The target is a DUF5615 domain-containing protein from Acidobacteriota.

Target sequence: MKIRFQADADLNQRIVRAVRRGQPAIDFQTADEAQIRTLNDPEVLATAAAEARIVVTHDRTTMPVHFATFIGRQNSPGVFVLSQFLPLKLATGELIMIWEASEAEEWTNILQFLPL

Starting antibody Fv, numbered sequentially along each chain: VH: DVQLQESGPSLVKPSQTLSLTCSVTGDSIAEGAWSWIRKFPGNRLEYMGFVQDERFIFYNPSLKSRISITRDTSKNQYYLDLNSVTTEDTATYYCANEDFDYWGQGTLVTVSA VL: DIVLTQSPATLSVTPGNSVSLSCRASQSVGTLLHWYQQKSHESPRLLIKYATTLNSGIPSRFSGSGSGTDFTLSINSVETEDFGMYFCQQLGGKPATFGGGTKLEIK

Modelled complex:
């Protein structure tokens, strides 16, 4: 299955737009489209799991702890963590490369810091 | 040939607001994140924050909401405001681009009564 | 905050010899680490980006290695222009942080 992405509320929206522009086939849902801006980390993880989406976030502080708890109870499609300080071009390139080179199933219950 | 240059007062009194301008040539600040960094006496560097746009901004928690970073894309400038300064804010202030490969020359700001 | 510990604090070297500077992070930062040189009265100069990539215009005698928590800047055959302060900066955590620096001085 091809990866489908869910942007967390704190993700730089320009990353979503640049990924969509660079590879129009990628299904990347914004936080606004998913109505998750008021949700906490466990709720964001649950919402994304219900739609089989990998969460993309800048949160390296609390998300890893919440993810570990989440996968102890149910499966997650995965989480990608991008530094808030990673330049747009590099962030975009990493997400497109991973989408092209891997399948969604490879990321089940994995939290991965990017770039690889 | 991107160039960044800091400008503003070199002396600020305690309790006042420190206000600096970064003027950018050779690139547009409408794209990317644009940073402020300071260097204290004794060679300690502190990352202060960045602005990309109103929806993507970062401020170092150590500055306790005293900091504001804004931009004016029509002037190709971005700004630092640091409120309620003390002598501990005496430092050389730098602006830098998203990739950190271009820095301003730095401006020394002294906070003194 | 992610603490970057640079060692040694001061490194004395005779020009022509090679040196290695250490930067250790309190938490993994992956490859998101930059190295800078700063000479007196100058702004920082980016040497190595993302742990290993030489920045444009930097002499090839500079190289970087490491990932995670342990990083090294190497200078092969130090030249007199290389003396000054060296800083690492991590970009993996919030806030981005700098190390305390290593002073490279002539022996």
């Amino acid at each position: 299955m091809k990866i489908r992405f869910q942007a967390d509320a704190d993700l730089n929206q320009r990353i979503v737009r640049a990924v969509r522009r660079g590879q129009p086939a990628i299904d990347f849902q914004t936080a606004d489209e998913a109505q998750i801006r008021t949700l906490n980390d466990p709720e964001v993880l649950a919402t994304a799991a219900a739609e089989a989406r990998i969460v993309v976030t800048h949160d390296r502080t609390t998300m890893p702890v919440h993810f570990a708890t989440f996968i102890g109870r149910q499966n997650s499609p995965g989480v990608f963590v991008l530094s808030q300080f990673l330049p747009l071009k590099l962030a975009t390139g990493e997400l497109i490369m991973i989408w092209e080179a891997s399948e969604a199933e490879e990321w089940t219950n994995i939290l991965q810091f990017l770039p690889l | 040939d991107v160039q960044l240059q800091e400008s503003g007062p070199s002396l600020v009194k305690p309790s006042q607001t420190l206000s600096l301008t970064c003027s950018v040539t050779g690139d547009s600040i409408a794209e990317g994140a644009w940073s402020w960094i300071r260097k204290f006496p004794g060679n300690r560097l502190e990352y202060m924050g960045f602005v990309q746009d109103e929806r993507f901004i970062f401020y170092n928690p150590s500055l306790k909401s005293r900091i504001s970073i804004t931009r004016d894309t029509s002037k190709n400038q971005y700004y630092l405001d640091l409120n309620s300064v003390t002598t501990e804010d005496t430092a050389t202030y730098y602006c830098a681009n998203e990739d950190f490969d271009y820095w301003g020359q730095g401006t020394l700001v002294t906070v003194s009564a | 905050d992610i603490v970057l510990t640079q060692s040694p604090a001061t490194l004395s070297v005779t020009p022509g010899n090679s040196v290695s500077l250490s930067c250790r992070a309190s938490q993994s930062v992956g490859t998101l680490l930059h190295w800078y040189q700063q000479k007196s009265h100058e702004s920082p100069r980016l040497l190595i980006k993302y742990a290993t990539t030489l920045n444009s215009g930097i002499p090839s005698r500079f190289s970087g290695s490491g990932s995670g928590t342990d990083f090294t800047l190497s200078i092969n055959s130090v030249e007199t222009e290389d003396f000054g302060m060296y800083f690492c900066q991590q970009l993996g955590g919030k806030p981005a942080t700098f190390g305390g620096g290593t002073k490279l001085e002539i022996k």

All structures and binding changes described here are computational predictions, not experimental observations.

Q: What happens when the starting design takes light S28R and light Y50R?

A: The result is a large predicted loss. Originally, the backbone of light S28 hydrogen-bonds to target R60, and light Y50 rests against target P87 and L90. Arginines may bring repulsion at the first site and a poor match to nonpolar surface at the second, but the mutant complex is too uncertain to tell.

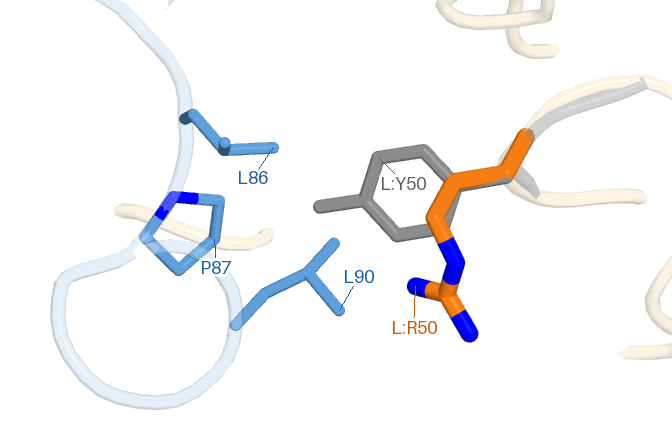
Light Y50R is overlaid on the earlier pose near target L86, P87 and L90, with the old side chain gray, the new one orange and the target blue. Only one of the repeated predictions is pictured each time, with dashes for its possible hydrogen bonds; some don't hold up in repeat predictions, and the text doesn't count them.

Q: How do heavy I57N and heavy D99M fare together?

A: They score far below the running best. Heavy I57 only grazes target Q84, as heavy D99 does target P87. The mutant has no reliable placement, and such marginal contacts do not explain the loss.

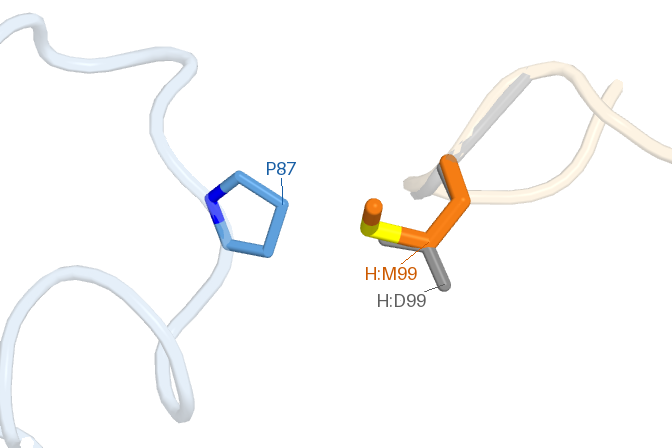
Heavy D99M is overlaid on the earlier pose beside target P87.

Q: What does adding a hydroxyl through heavy F50Y do?

A: It is strongly disfavored by the calculation. Heavy F50, in CDR-H2, lies against target Q84 and F85. The tyrosine's contacts cannot be assigned, but its hydroxyl may lack room or a hydrogen-bonding partner there.

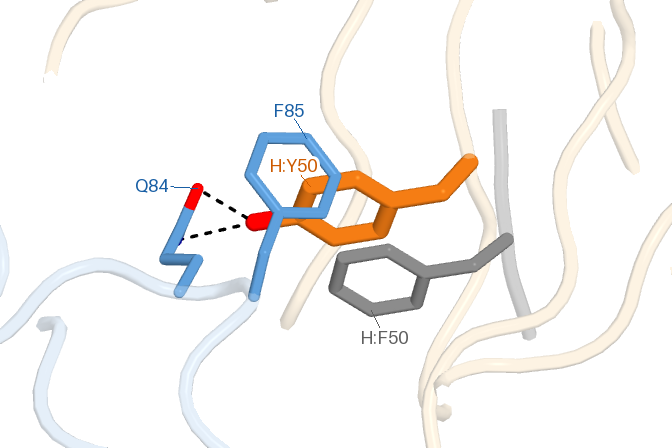
Heavy F50Y is shown with target Q84 and F85.

Q: What about light G93L, in CDR-L3?

A: This design comes out far behind in the prediction. Light G93 just brushes target R60 and F85, and with leucine no dependable complex emerges. A side chain may crowd the site, or the loop may need a backbone shape that glycine adopts most easily.

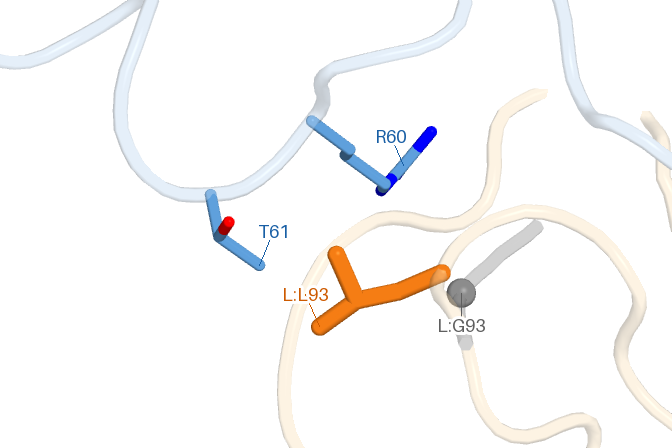
Light G93L is shown with target R60 and T61.

Q: And a flat ring at that position, light G93Y?

A: It also brings a large predicted loss, with no trustworthy arrangement near target R60 and F85. Branched and aromatic replacements fare alike, which suggests that glycine's small size or flexibility matters.

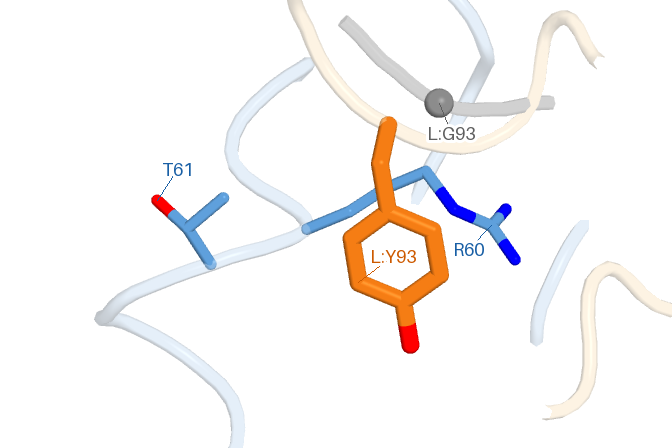
Light G93Y appears beside target R60 and T61.

Q: How does light A96W compare with the running best?

A: It is far inferior by the score. The methyl group of light A96 sits against target F85, which heavy Y47, F50 and F58 and light L91 also surround. Tryptophan is plausibly too large for this pocket, though its position is unresolved.

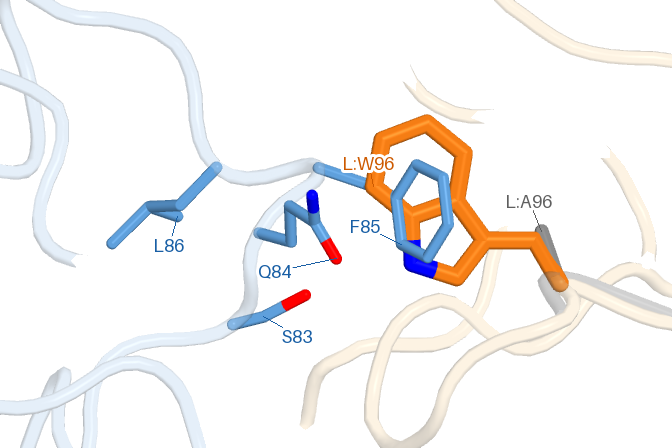
Light A96W is overlaid on the earlier pose near target S83, Q84, F85 and L86.

Q: What follows from pairing heavy F50S with heavy F58L?

A: The pair scores far below the running best. Both original rings press against target Q84 and F85, so smaller residues probably strip away part of the pocket wall. The new contacts are uncertain, and neither mutation can be blamed alone.

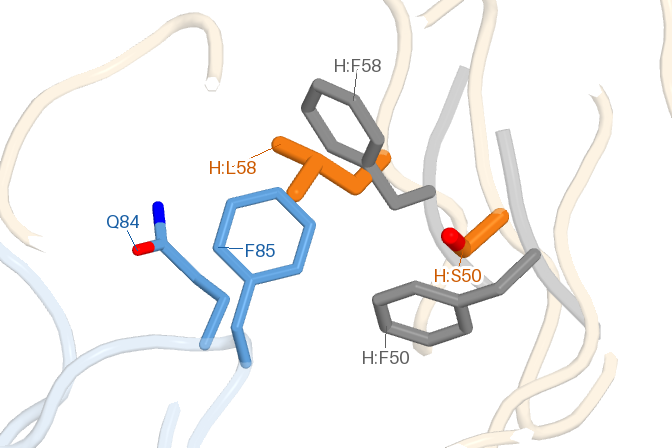
Heavy F50S and F58L are shown with target Q84 and F85.

Q: Elsewhere in CDR-H2, what do heavy Q52V and heavy F56L do?

A: They produce a large predicted loss. Heavy Q52 hydrogen-bonds to target N12 and leans on target R14, while heavy F56 covers target N12, H58 and Q84. Valine's side chain cannot make that bond and leucine lacks the flat face. Either could matter, but the mutant cannot be placed reliably.

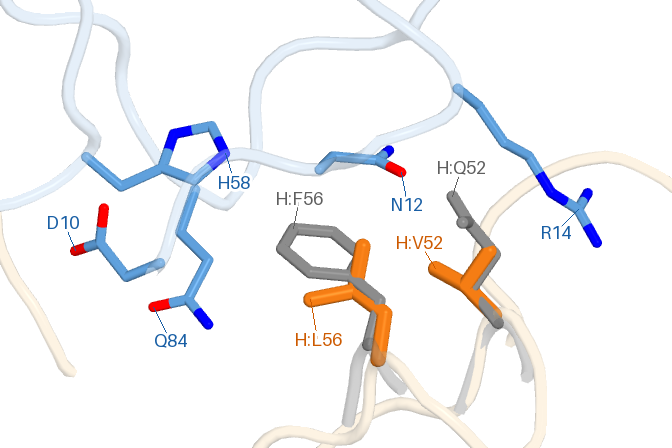
Heavy Q52V and F56L are overlaid on the earlier pose near target D10, N12, R14, H58 and Q84.

Q: How does a design with light L32I and light A96S perform?

A: It is heavily disfavored by the calculation, and the starting design remains the running best. Light L32, in CDR-L1, touches target P115, and light A96 touches target F85. Isoleucine branches closer to the backbone, which may spoil the first fit, while serine brings a hydroxyl into a largely nonpolar pocket. With no credible model of the mutant complex, both ideas remain guesses.

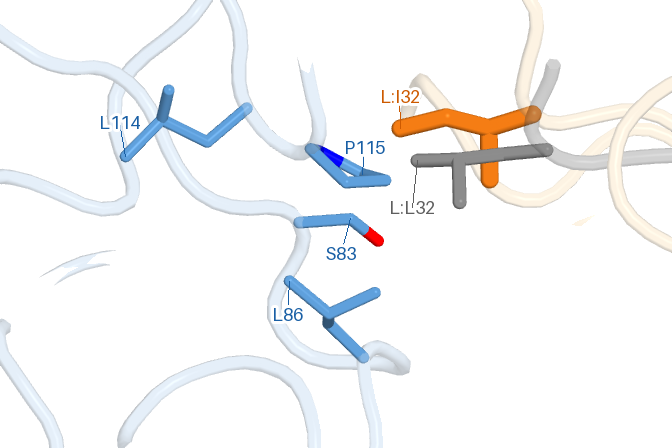
Light L32I is shown with target S83, L86, L114 and P115.

Q: What is the effect of heavy E31D with light A96P?

A: This design comes out far ahead in the prediction and becomes the running best, carrying both mutations forward. Heavy E31 forms a salt bridge with target R14, which the shorter aspartate hardly reaches. Light P96 keeps alanine's contact with target F85, while light K94 gains contact with that ring and heavy Y47 loses it. Proline, compact and nonpolar, may hold CDR-L3 in a suitable shape, but the pairing prevents assigning credit.

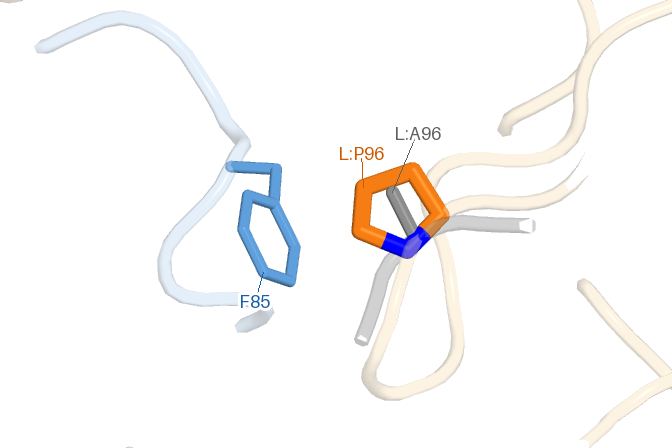
Light A96P is shown beside target F85.

Q: What happens with heavy A30D and heavy F58Y?

A: The score is essentially unchanged, so neither mutation is kept. In CDR-H1, heavy D30 retains alanine's backbone hydrogen bond to target R14 and adds a salt bridge to it. Heavy Y58 lies against target F85 just as the phenylalanine does. The salt bridge may barely repay the cost of taking water from two charges, or the mutations may offset each other.

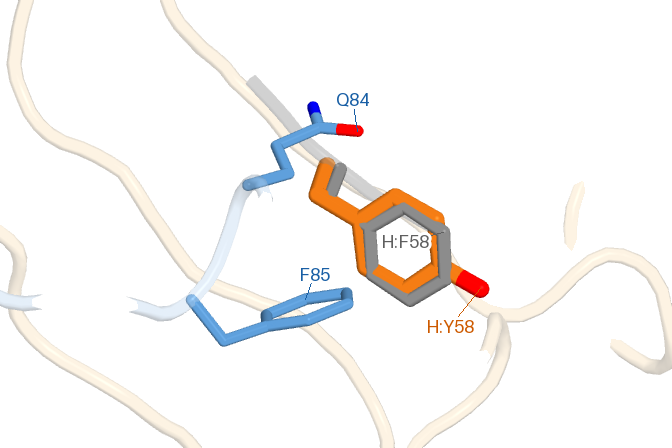
Heavy F58Y is shown with target Q84 and F85.

Q: How does heavy F50Y fare alongside heavy E98S?

A: The design is far inferior by the score. In the running best, heavy F50 meets target F85, while heavy E98, in CDR-H3, rests on target P87 and hydrogen-bonds to the backbone of target L88. The mutant's contacts are unresolved. Serine may be too short to reach those partners, but heavy F50Y alone gives a large predicted loss in the starting design and could account for this one.

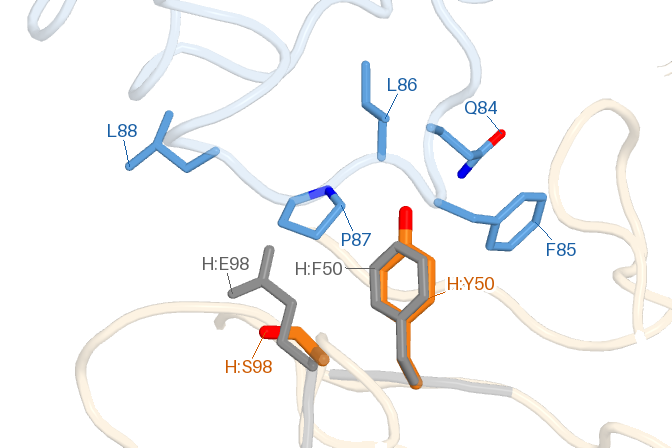
Heavy F50Y and E98S are overlaid on the earlier pose near target Q84, F85, L86, P87 and L88.

Q: What does heavy D31W do in CDR-H1?

A: It scores far below the running best and is dropped. Where the aspartate only skims target R14, the tryptophan settles against target R17, and the antibody shifts on the target. Heavy A30 loses its backbone hydrogen bond to target R14. Heavy Q52 loses its contact with target R14 and its hydrogen bond to target N12, now resting against N12 and bonding to target Q84 and the backbone of target D10. The bulky ring seems to win its own contact by displacing a more favorable polar network.

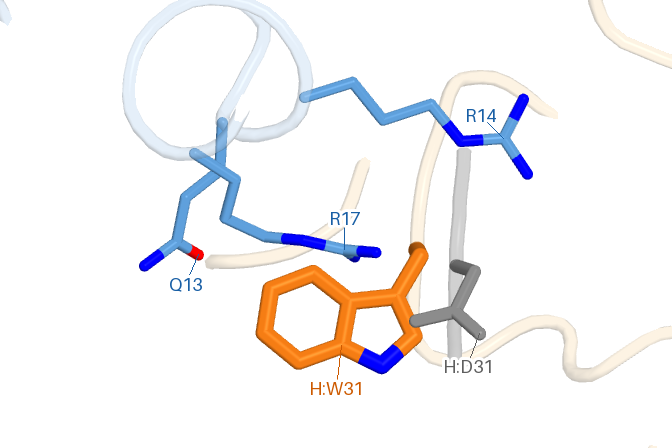
Heavy D31W is shown near target Q13, R14 and R17, with the previous antibody overlaid on the new pose.

Q: What comes of light L32M with light K94D?

A: There is a predicted gain, and both mutations join the running best. Light M32 keeps leucine's contact with target P115 and also reaches target L86, as suits a longer, flexible nonpolar side chain. Light D94, like the lysine, hydrogen-bonds to target Q84 and touches target F85, though it no longer lies closely along Q84. Heavy Y47 regains contact with target F85, while heavy R55 loses its hydrogen bond to target Q13. Wider nonpolar coverage may help, as may a negative charge on the loop that meets target R60, but the two effects cannot be separated.

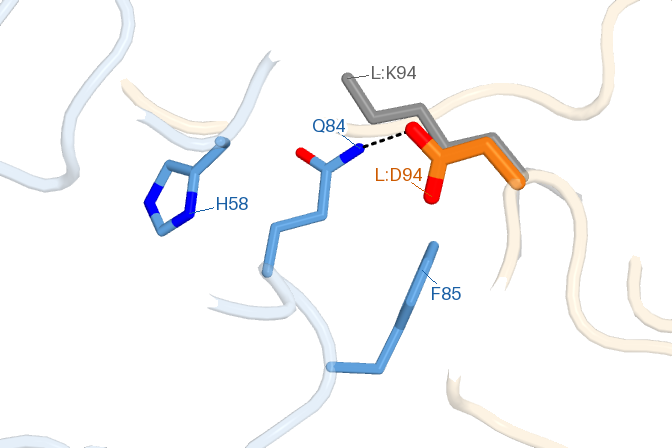
Light K94D is shown with target H58, Q84 and F85.

Q: What about heavy D99W, in CDR-H3?

A: It is favored by the calculation and becomes the running best. The aspartate scarcely meets target P87, whereas tryptophan covers both target P87 and L90. Heavy R55 also recovers its hydrogen bond to target Q13. A broad ring probably suits this nonpolar patch better than a short, charged side chain. The earlier loss with methionine here is no clean comparison, since that design also carries heavy I57N.

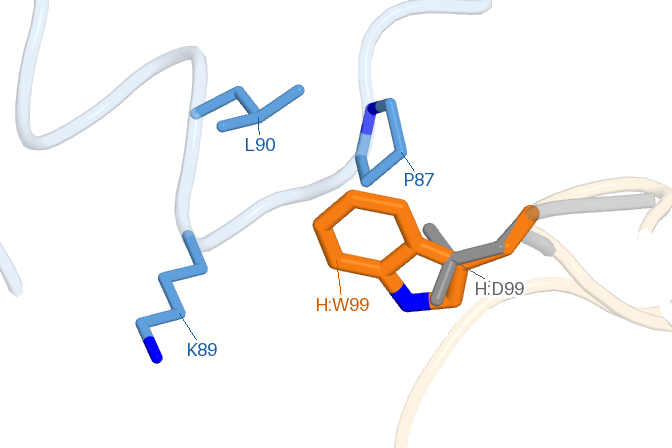
Heavy D99W is shown with target P87, K89 and L90.

This design is the best overall. It carries heavy E31D and D99W with light L32M, K94D and A96P, comes out far ahead of the starting design in the prediction, and has a confidently modelled interface.

Final antibody Fv: VH: DVQLQESGPSLVKPSQTLSLTCSVTGDSIADGAWSWIRKFPGNRLEYMGFVQDERFIFYNPSLKSRISITRDTSKNQYYLDLNSVTTEDTATYYCANEWFDYWGQGTLVTVSA VL: DIVLTQSPATLSVTPGNSVSLSCRASQSVGTMLHWYQQKSHESPRLLIKYATTLNSGIPSRFSGSGSGTDFTLSINSVETEDFGMYFCQQLGGDPPTFGGGTKLEIK

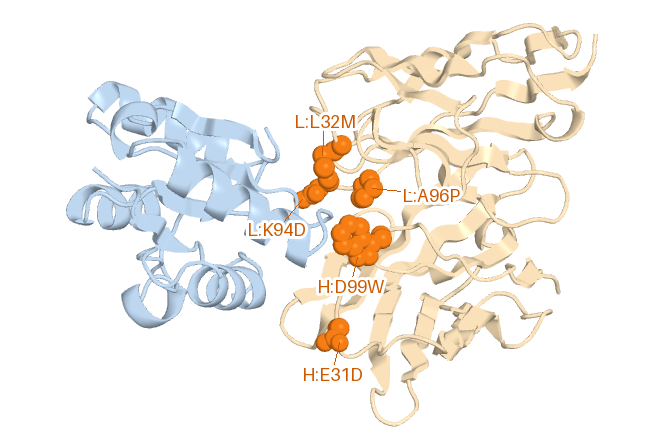
The whole final complex is shown with the target pale blue, the antibody pale orange and the side chains that differ from the start as orange spheres.

The predictions favor a binder that encloses target F85 in a snug, mostly nonpolar pocket. Aromatic rings at heavy 47, 50 and 58 line it together with light L91 and a compact light P96, while light D94 hydrogen-bonds to neighboring target Q84. They also favor covering target L86, P87, L90 and P115 with sizeable nonpolar or aromatic side chains, here heavy W99, light M32 and light Y50.

On the polar side, the favored designs keep heavy Q52 bonded to target N12, the heavy F56 ring over target N12, H58 and Q84, and acidic heavy D53 and the backbone of heavy A30 engaged with target R14. Heavy E98 bonds to the backbone of target L88, and the CDR-L3 backbone bonds to target S83 and R60.

The calculation argues against tyrosine at heavy 50, bulky replacements for light G93, and tryptophan at light 96 or heavy 31. Less certainly, because the mutations come in pairs, it also argues against shrinking the CDR-H2 rings or placing arginines at light 28 and 50.